# Substitutions in a nanobody against an Aminobacterium zinc ribbon protein

The target was a zinc ribbon domain-containing protein from Aminobacterium.

Target sequence: MKKVCQNCGMPLEDPSLLGSERNGSLSHDYCIYCYRNGAFEQPRITIDEMIEKCIPFMVAEGFDKEKARQMLSEFLPRLHRWRSH

Starting nanobody, numbered sequentially along the chain: EVQLLESGGGLVQAGDSLRLSCAASGRTDSILAMGWFRQAPGKEREFVAAIYLIIGDTYYADSVKGRFTISRDNAKNTVYLQMNSLKPEDTAIYYCAAAGFLSKRQIKRLDYYDYWGQGTQVTVSS

A model of the two together, with the target as the first chain:
Amino acid sequence: MKKVCQNCGMPLEDPSLLGSERNGSLSHDYCIYCYRNGAFEQPRITIDEMIEKCIPFMVAEGFDKEKARQMLSEFLPRLHRWRSH
Amino acid sequence: EVQLLESGGGLVQAGDSLRLSCAASGRTDSILAMGWFRQAPGKEREFVAAIYLIIGDTYYADSVKGRFTISRDNAKNTVYLQMNSLKPEDTAIYYCAAAGFLSKRQIKRLDYYDYWGQGTQVTVSS
């Protein structure tokens, strides 16, 4: 079972955070902020833009802003959405 | 798949030190947090220490603060637990654990860790 959103890295522990497929079923790969109705909400967003978008959520979890950026810059490229071909 | 291999356990006397090692192999690029848990006879497995591999921040159970130190060598995909001033109450099987991203609340909880080693016995005689 995947534990994080493969676009933004958000933990998917709470079912209310799961995104949706076109048929209305829950996505287990992507969160509701990233993926709805079978499509990415921001399909053209860059990884650098995604890193900046995610920082406030990590700060809310108690991480220092620059440490949050450091973690996201190392982590997000490993997720399915951002993995090199 | 990730494999974790603990080493460094043994029998020591109260007041002694030991250093545990946990080497990670396999698809280690998915690992962002590593920690140590322990299980004494007849007790539940409990948190000891954890580290975020990228940023280096560390967390400890109150019972080991000031005595135990977790550290990392990212080049070797290895974490260490330096255990000083050992007490008989530290006697347990010590397990290494690893996970992807964990929040600060999650990093102390065993149910969020995906990968586990087989454990190494530490026995502290009085």

All structures and effects on binding were computed, not measured, and reflect how a structure prediction model judged the interface.

## 1. D29S and Y112E

Pairing D29S in CDR1 with Y112E in CDR3 left predicted affinity about the same, so the starting design remained the baseline. Serine kept the hydrogen bond to target R78, which used the binder's backbone and needed no aspartate. Y112 had only grazed target E13. E112 formed a salt bridge with target K2 but lay near the like-charged E13, so attraction and repulsion may have cancelled.

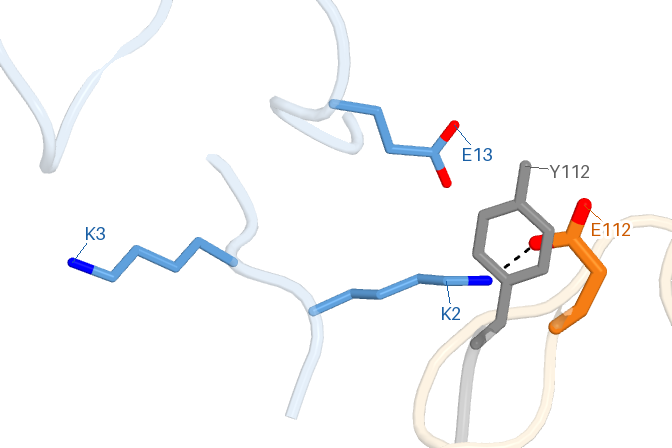
Y112E beside target K2, K3 and E13, with the old side chain gray, the new one orange and target residues blue. Only one of the repeated predictions is pictured each time, with dashes for its possible hydrogen bonds; the text follows the consensus of the predictions, so the two can differ.

## 2. I54E

The CDR2 substitution I54E was expected to hurt binding and was dropped. Isoleucine had rested against Q70, M71 and E74 on a target helix, with a backbone hydrogen bond to Q70. The variant could not be placed reliably on the target. Glutamate probably gave up nonpolar packing while bringing a negative charge toward E74.

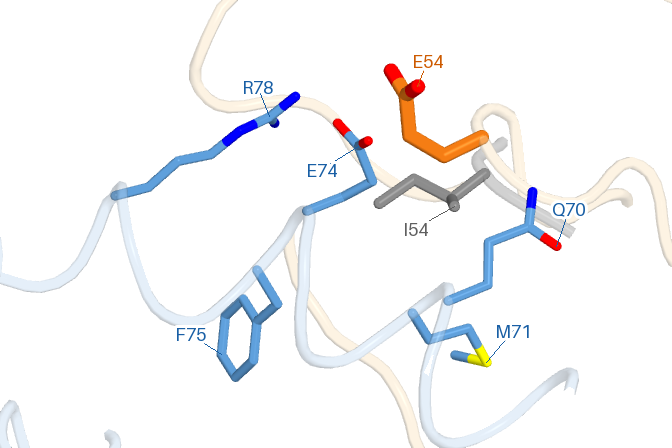
I54E with target Q70, M71, E74, F75 and R78.

## 3. F101E and Y113H

Predicted affinity decreased with F101E and Y113H, both in CDR3, and neither was kept. F101 had lain against the nonpolar target residues P11, M58, F63 and M71, whereas Y113 had no consistent partner. No dependable pose emerged for the variant. A charge in that hydrophobic patch was the likelier cause, although the pair was not separated.

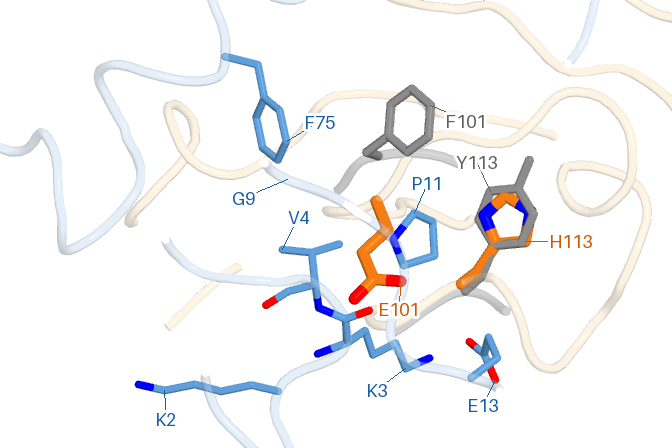
F101E and Y113H laid onto the earlier design's pose, with target residues including K2, P11, E13 and F75.

## 4. I54K and D57E

The CDR2 variant combining I54K and D57E was inferior by the score and was discarded. In the baseline, I54 packed against the target helix and D57 formed a salt bridge with target K67. The new binding geometry was uncertain. Lysine may have been a poor replacement for a compact nonpolar side chain, or the longer glutamate may have misaligned the salt bridge.

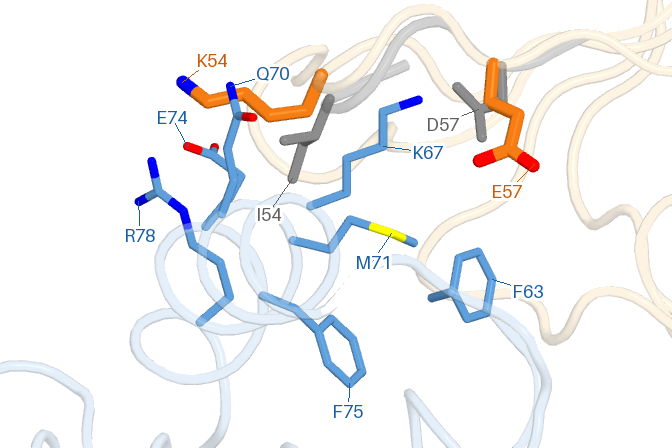
I54K and D57E with target residues including K67, Q70, M71 and E74.

## 5. Y52N and F101W

Together, Y52N in CDR2 and F101W in CDR3 were expected to reduce affinity, and the baseline stood. Both original rings had contacted target F63 and M71. Asparagine removed one ring while tryptophan enlarged the other, so a gap or crowding could have been responsible. Without a trustworthy pose, these could not be distinguished.

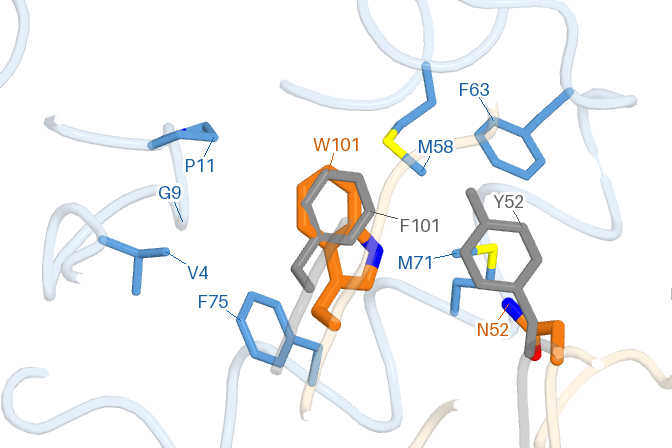
F101W and Y52N with target residues including P11, M58, F63 and M71.

## 6. Y113R

Y113R in CDR3 was equivalent by the score and was not adopted. Neither tyrosine nor arginine made a persistent contact with the target, which probably explains why exchanging a ring for a positive charge mattered so little.

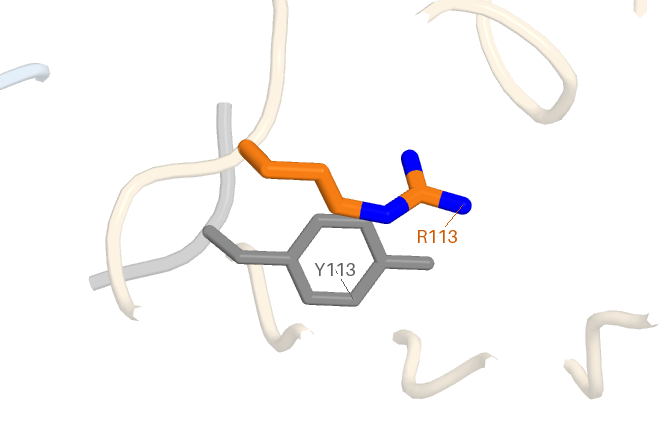
Y113R, with no target residue near enough to be drawn.

## 7. F101N and K104L

The CDR3 substitutions F101N and K104L decreased predicted affinity and were set aside. K104 had hydrogen-bonded to the backbone of target G62 and packed against G62 and F63. The variant's pose was unresolved. As in variant 3, a polar residue replaced the F101 ring at a hydrophobic patch, a plausible cause that left the effect of leucine open.

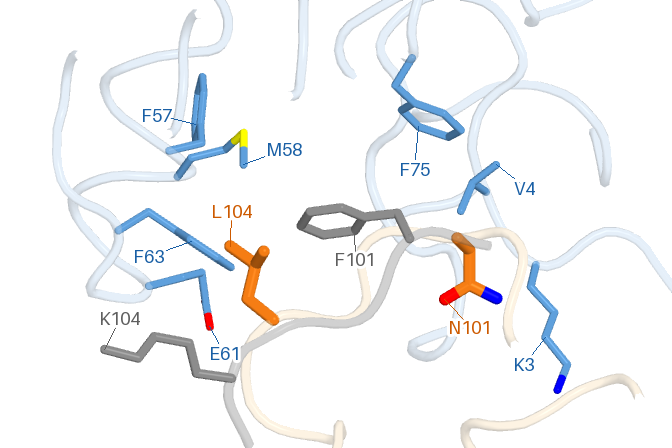
K104L and F101N laid onto the earlier design's pose, with target residues including M58, E61 and F63.

## 8. I31Y

I31Y in CDR1 was expected neither to help nor to hurt, and isoleucine stayed. Both side chains merely brushed target R78, so the larger ring apparently found no additional surface to cover.

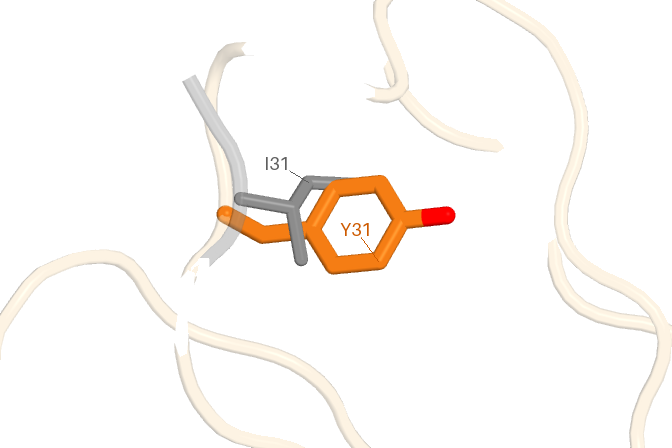
I31Y, with no target residue within drawing distance.

## 9. L32K and Y113E

Combining L32K in CDR1 with Y113E in CDR3 was expected to hurt, so the baseline was retained. L32 had packed against target F75, and the variant gave no reliable complex. Because position 113 had tolerated arginine, suspicion fell on the charged lysine beside a nonpolar ring, though glutamate could have contributed.

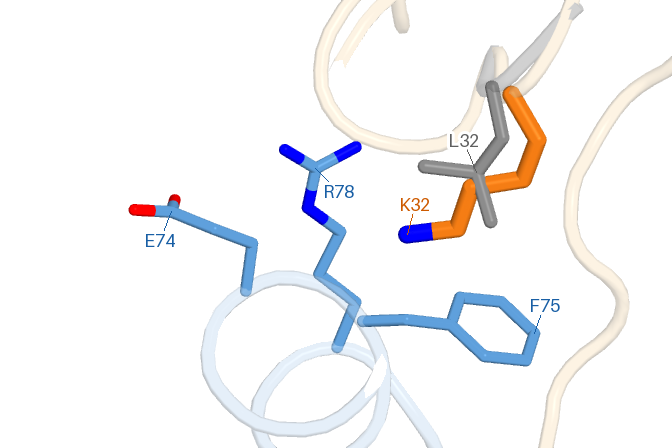
L32K laid onto the earlier design's pose, with target E74, F75 and R78.

## 10. K104M and Q106K

Predicted affinity increased with K104M and Q106K in CDR3, and this variant became the baseline. Methionine lost lysine's hydrogen bond but still packed against target G62 and F63, a surface likely to suit an uncharged side chain. Binder position 106 only skimmed target E13, before and after.

Contacts also shifted along the loop. Binder F101 left target M58, F63 and M71, while binder L102 took up M58 and M71, and binder S103 hydrogen-bonded to target E61. This rearrangement may have supplied the gain, but neither substitution could be credited alone.

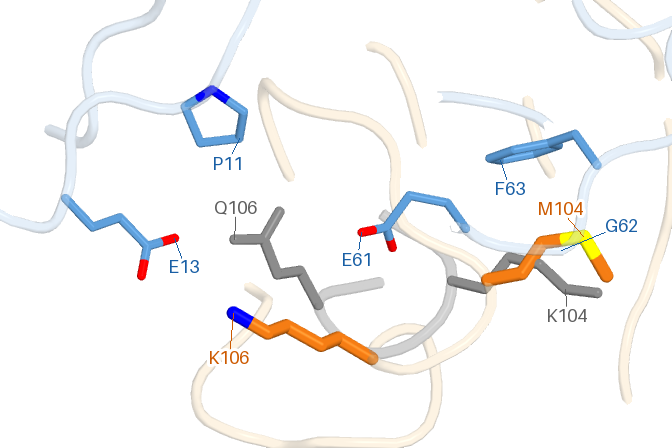
K104M and Q106K with target P11, E13, E61, G62 and F63.

## 11. Y52F and M104L

Y52F in CDR2 together with M104L in CDR3 was expected to enhance affinity, and both were carried forward. Y52 had by now been packing only against target F63; phenylalanine, lacking the hydroxyl, also reached M71. L104 preserved the packing on target G62 and F63, and its backbone hydrogen-bonded to that of target E61.

Binder R105 gained packing and a similar backbone bond with E61, and binder I54 reached target F75. Leucine may have settled CDR3 against the target, although its share was not isolated. Its presence here suggested that F101N had been the liability in variant 7.

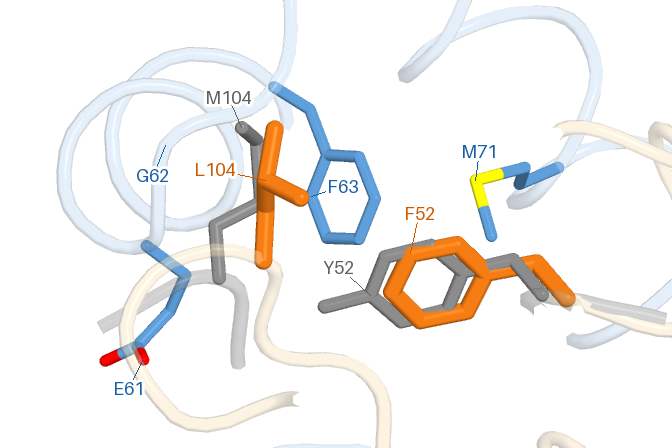
M104L and Y52F with target E61, G62, F63 and M71.

## 12. D114W

D114W in CDR3 was far superior by the score and entered the baseline. Aspartate had contacted target M1 and K2, hydrogen-bonding to the K2 backbone. Tryptophan lay against target K2 and K3 and bonded to K2 through its own backbone. Lysines have long hydrocarbon stems, and covering them with a broad ring was apparently worth more than offering an opposite charge.

Elsewhere, binder Y115 moved from target M1 to K2, binder D57 gained packing on target K67, and binder D111 lost its backbone bond to K2.

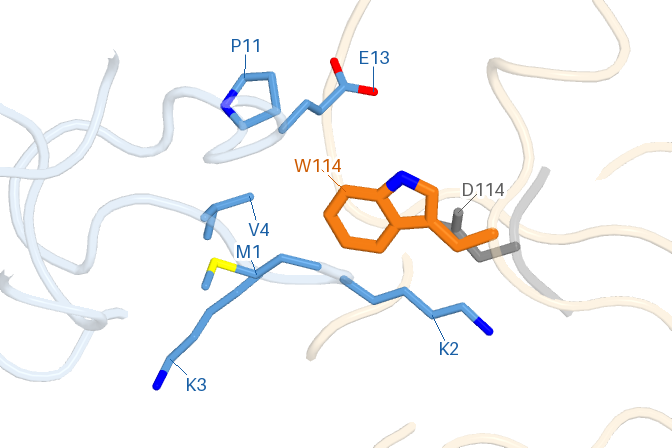
D114W with target M1, K2, K3, V4, P11 and E13.

## 13. K106L and W114D

Predicted affinity decreased sharply with K106L and the reversion W114D, so both CDR3 substitutions were rejected. L106 lost a marginal contact with target E13. D114 regained its earlier contacts and even formed a salt bridge with target K2, but packing on K3 disappeared, as did the backbone bonds from binder L104 and R105 to target E61. Given variant 12, removing tryptophan was probably the main cost.

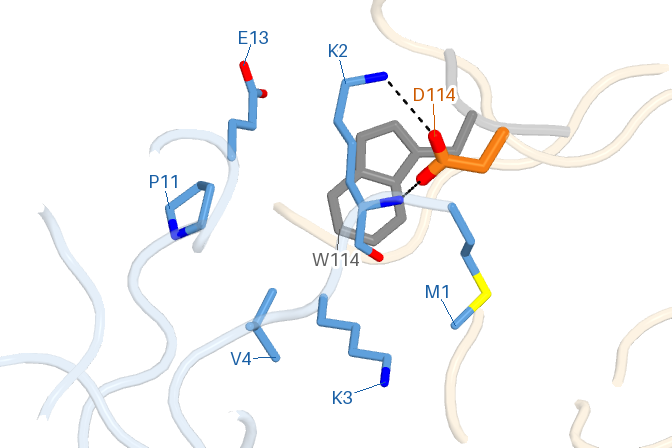
W114D with target M1, K2, K3, V4, P11 and E13.

## 14. D57L and S103G

D57L in CDR2 with S103G in CDR3 was expected to reduce affinity greatly and was not retained. Leucine lost aspartate's salt bridge and packing with target K67. Glycine lost serine's hydrogen bond and packing with target E61, which also lost its backbone bond to binder L104 and its salt bridge to binder R105. A new bond from R105 to the backbone of target A60 did not compensate. Either substitution could have dominated, since each removed a polar anchor.

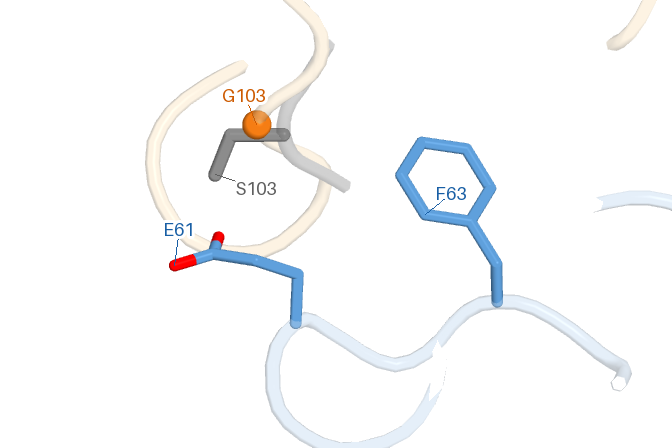
S103G with target E61 and F63.

## 15. I54N and I55Y

The CDR2 pair I54N and I55Y was inferior by the score, leaving the baseline in place. Between them, the isoleucines had covered target K67, Q70, M71, E74 and F75. Both replacements hydrogen-bonded to E74, and tyrosine also to the M71 backbone, but their packing narrowed to M71 and E74. The new bonds, which must compete with water, probably did not repay the lost nonpolar contact.

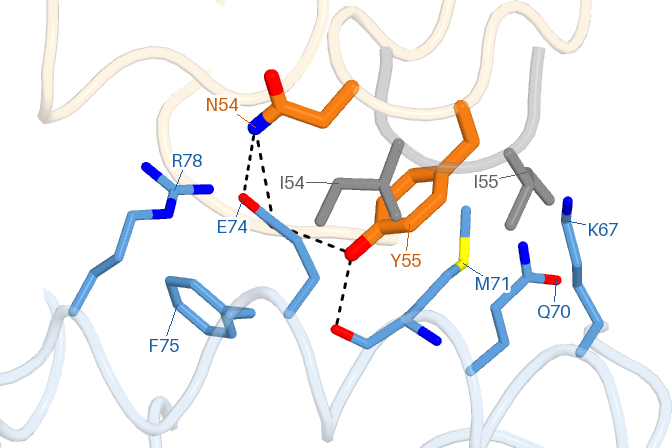
I55Y and I54N with target K67, Q70, M71, E74, F75 and R78.

## 16. L32W

L32W in CDR1 was expected to hurt considerably, and leucine was kept. Leucine had touched only target F75, whereas tryptophan also reached E74 and R78. Neighboring contacts shifted: binder L102 exchanged target F63 for F75, binder I54 left F75, and binder S103 lost packing on target E61. The bulky ring seemed to enlarge its own footprint at the expense of the surrounding fit.

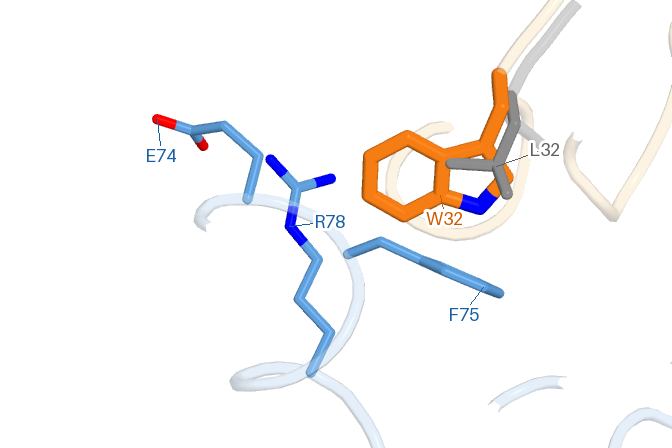
L32W with target E74, F75 and R78.

## 17. L102V

With L102V in CDR3, predicted affinity decreased, and the variant was dropped. Valine met the same target residues as leucine, M58, F63 and M71. However, target E61 lost its packing with binder S103 and its backbone bonds to binder L104 and R105. Reaching the patch with a shorter, beta-branched side chain may have pulled the loop out of alignment.

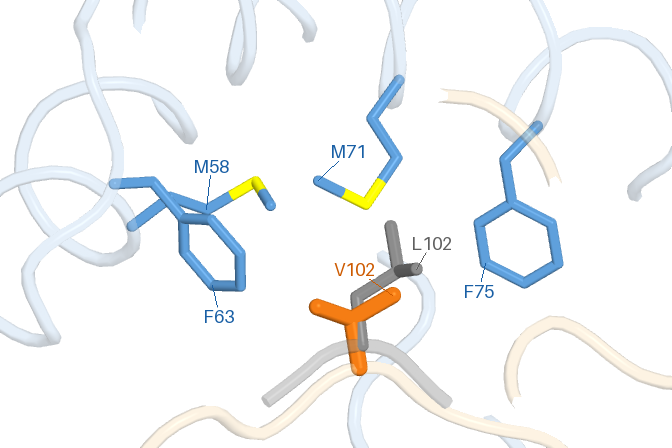
L102V with target M58, F63, M71 and F75.

## 18. Y115F

Y115F in CDR3 left predicted affinity essentially unchanged and was not taken up. Without the hydroxyl, packing against target K2 dwindled to a light touch, while binder W114 gained contact with target V4 and P11. These changes may have balanced.

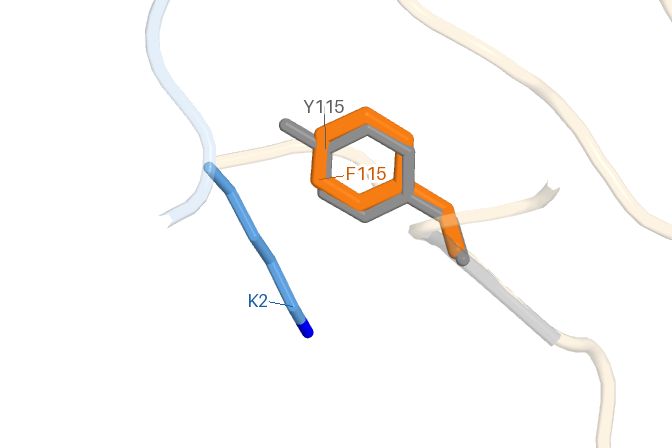
Y115F with target K2.

## 19. I54R and L104V

The variant with I54R in CDR2 and L104V in CDR3 was far inferior by the score and was discarded. Arginine traded packing on target M71, E74 and F75 for a salt bridge with E74, close to the positive target R78. Binder I55 also lost target K67. Valine kept leucine's contacts, making arginine the likelier cause.

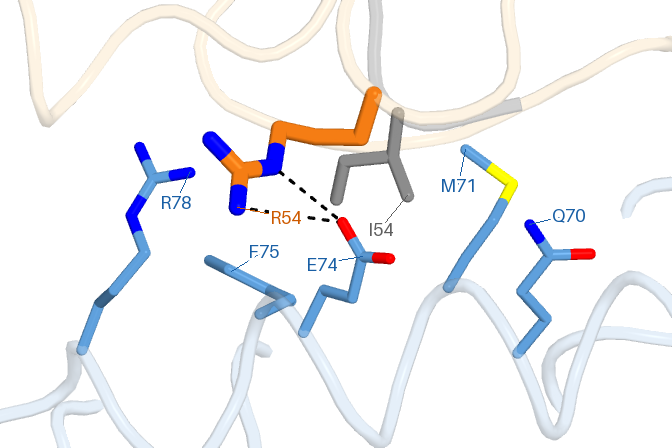
I54R with target Q70, M71, E74, F75 and R78.

## The final design and what the predictions favor

Variant 12 was the best design, far superior to the start by the score and with a confidently modelled interface. It carried Y52F, K104L, Q106K and D114W.

Final sequence: EVQLLESGGGLVQAGDSLRLSCAASGRTDSILAMGWFRQAPGKEREFVAAIFLIIGDTYYADSVKGRFTISRDNAKNTVYLQMNSLKPEDTAIYYCAAAGFLSLRKIKRLDYYWYWGQGTQVTVSS

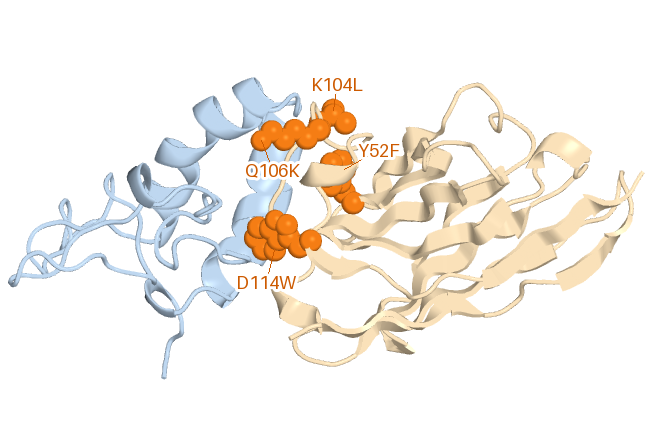
The final complex, with the target pale blue, the binder pale orange and side chains that differ from the start as orange spheres.

The predictions favor nonpolar side chains of fitting size over target M58, F63, M71 and F75. In the binder these were leucines at 32, 102 and 104, isoleucines at 54 and 55, and phenylalanine at 52, with F101 nearby on target P11. The clearest single gain came from tryptophan at 114, against target K2 and K3.

Around this core, the predictions favor keeping binder D57 paired with target K67, and binder S103, L104 and R105 bonded to target E61. Binder positions 29, 31, 112, 113 and 115 each tolerated a substitution without benefit.

They disfavor charged or polar residues at 54 and, on evidence from paired substitutions, at 32 and 101. They also argue against enlarging L32, shortening L102, or giving up nonpolar packing for a new salt bridge or hydrogen bond.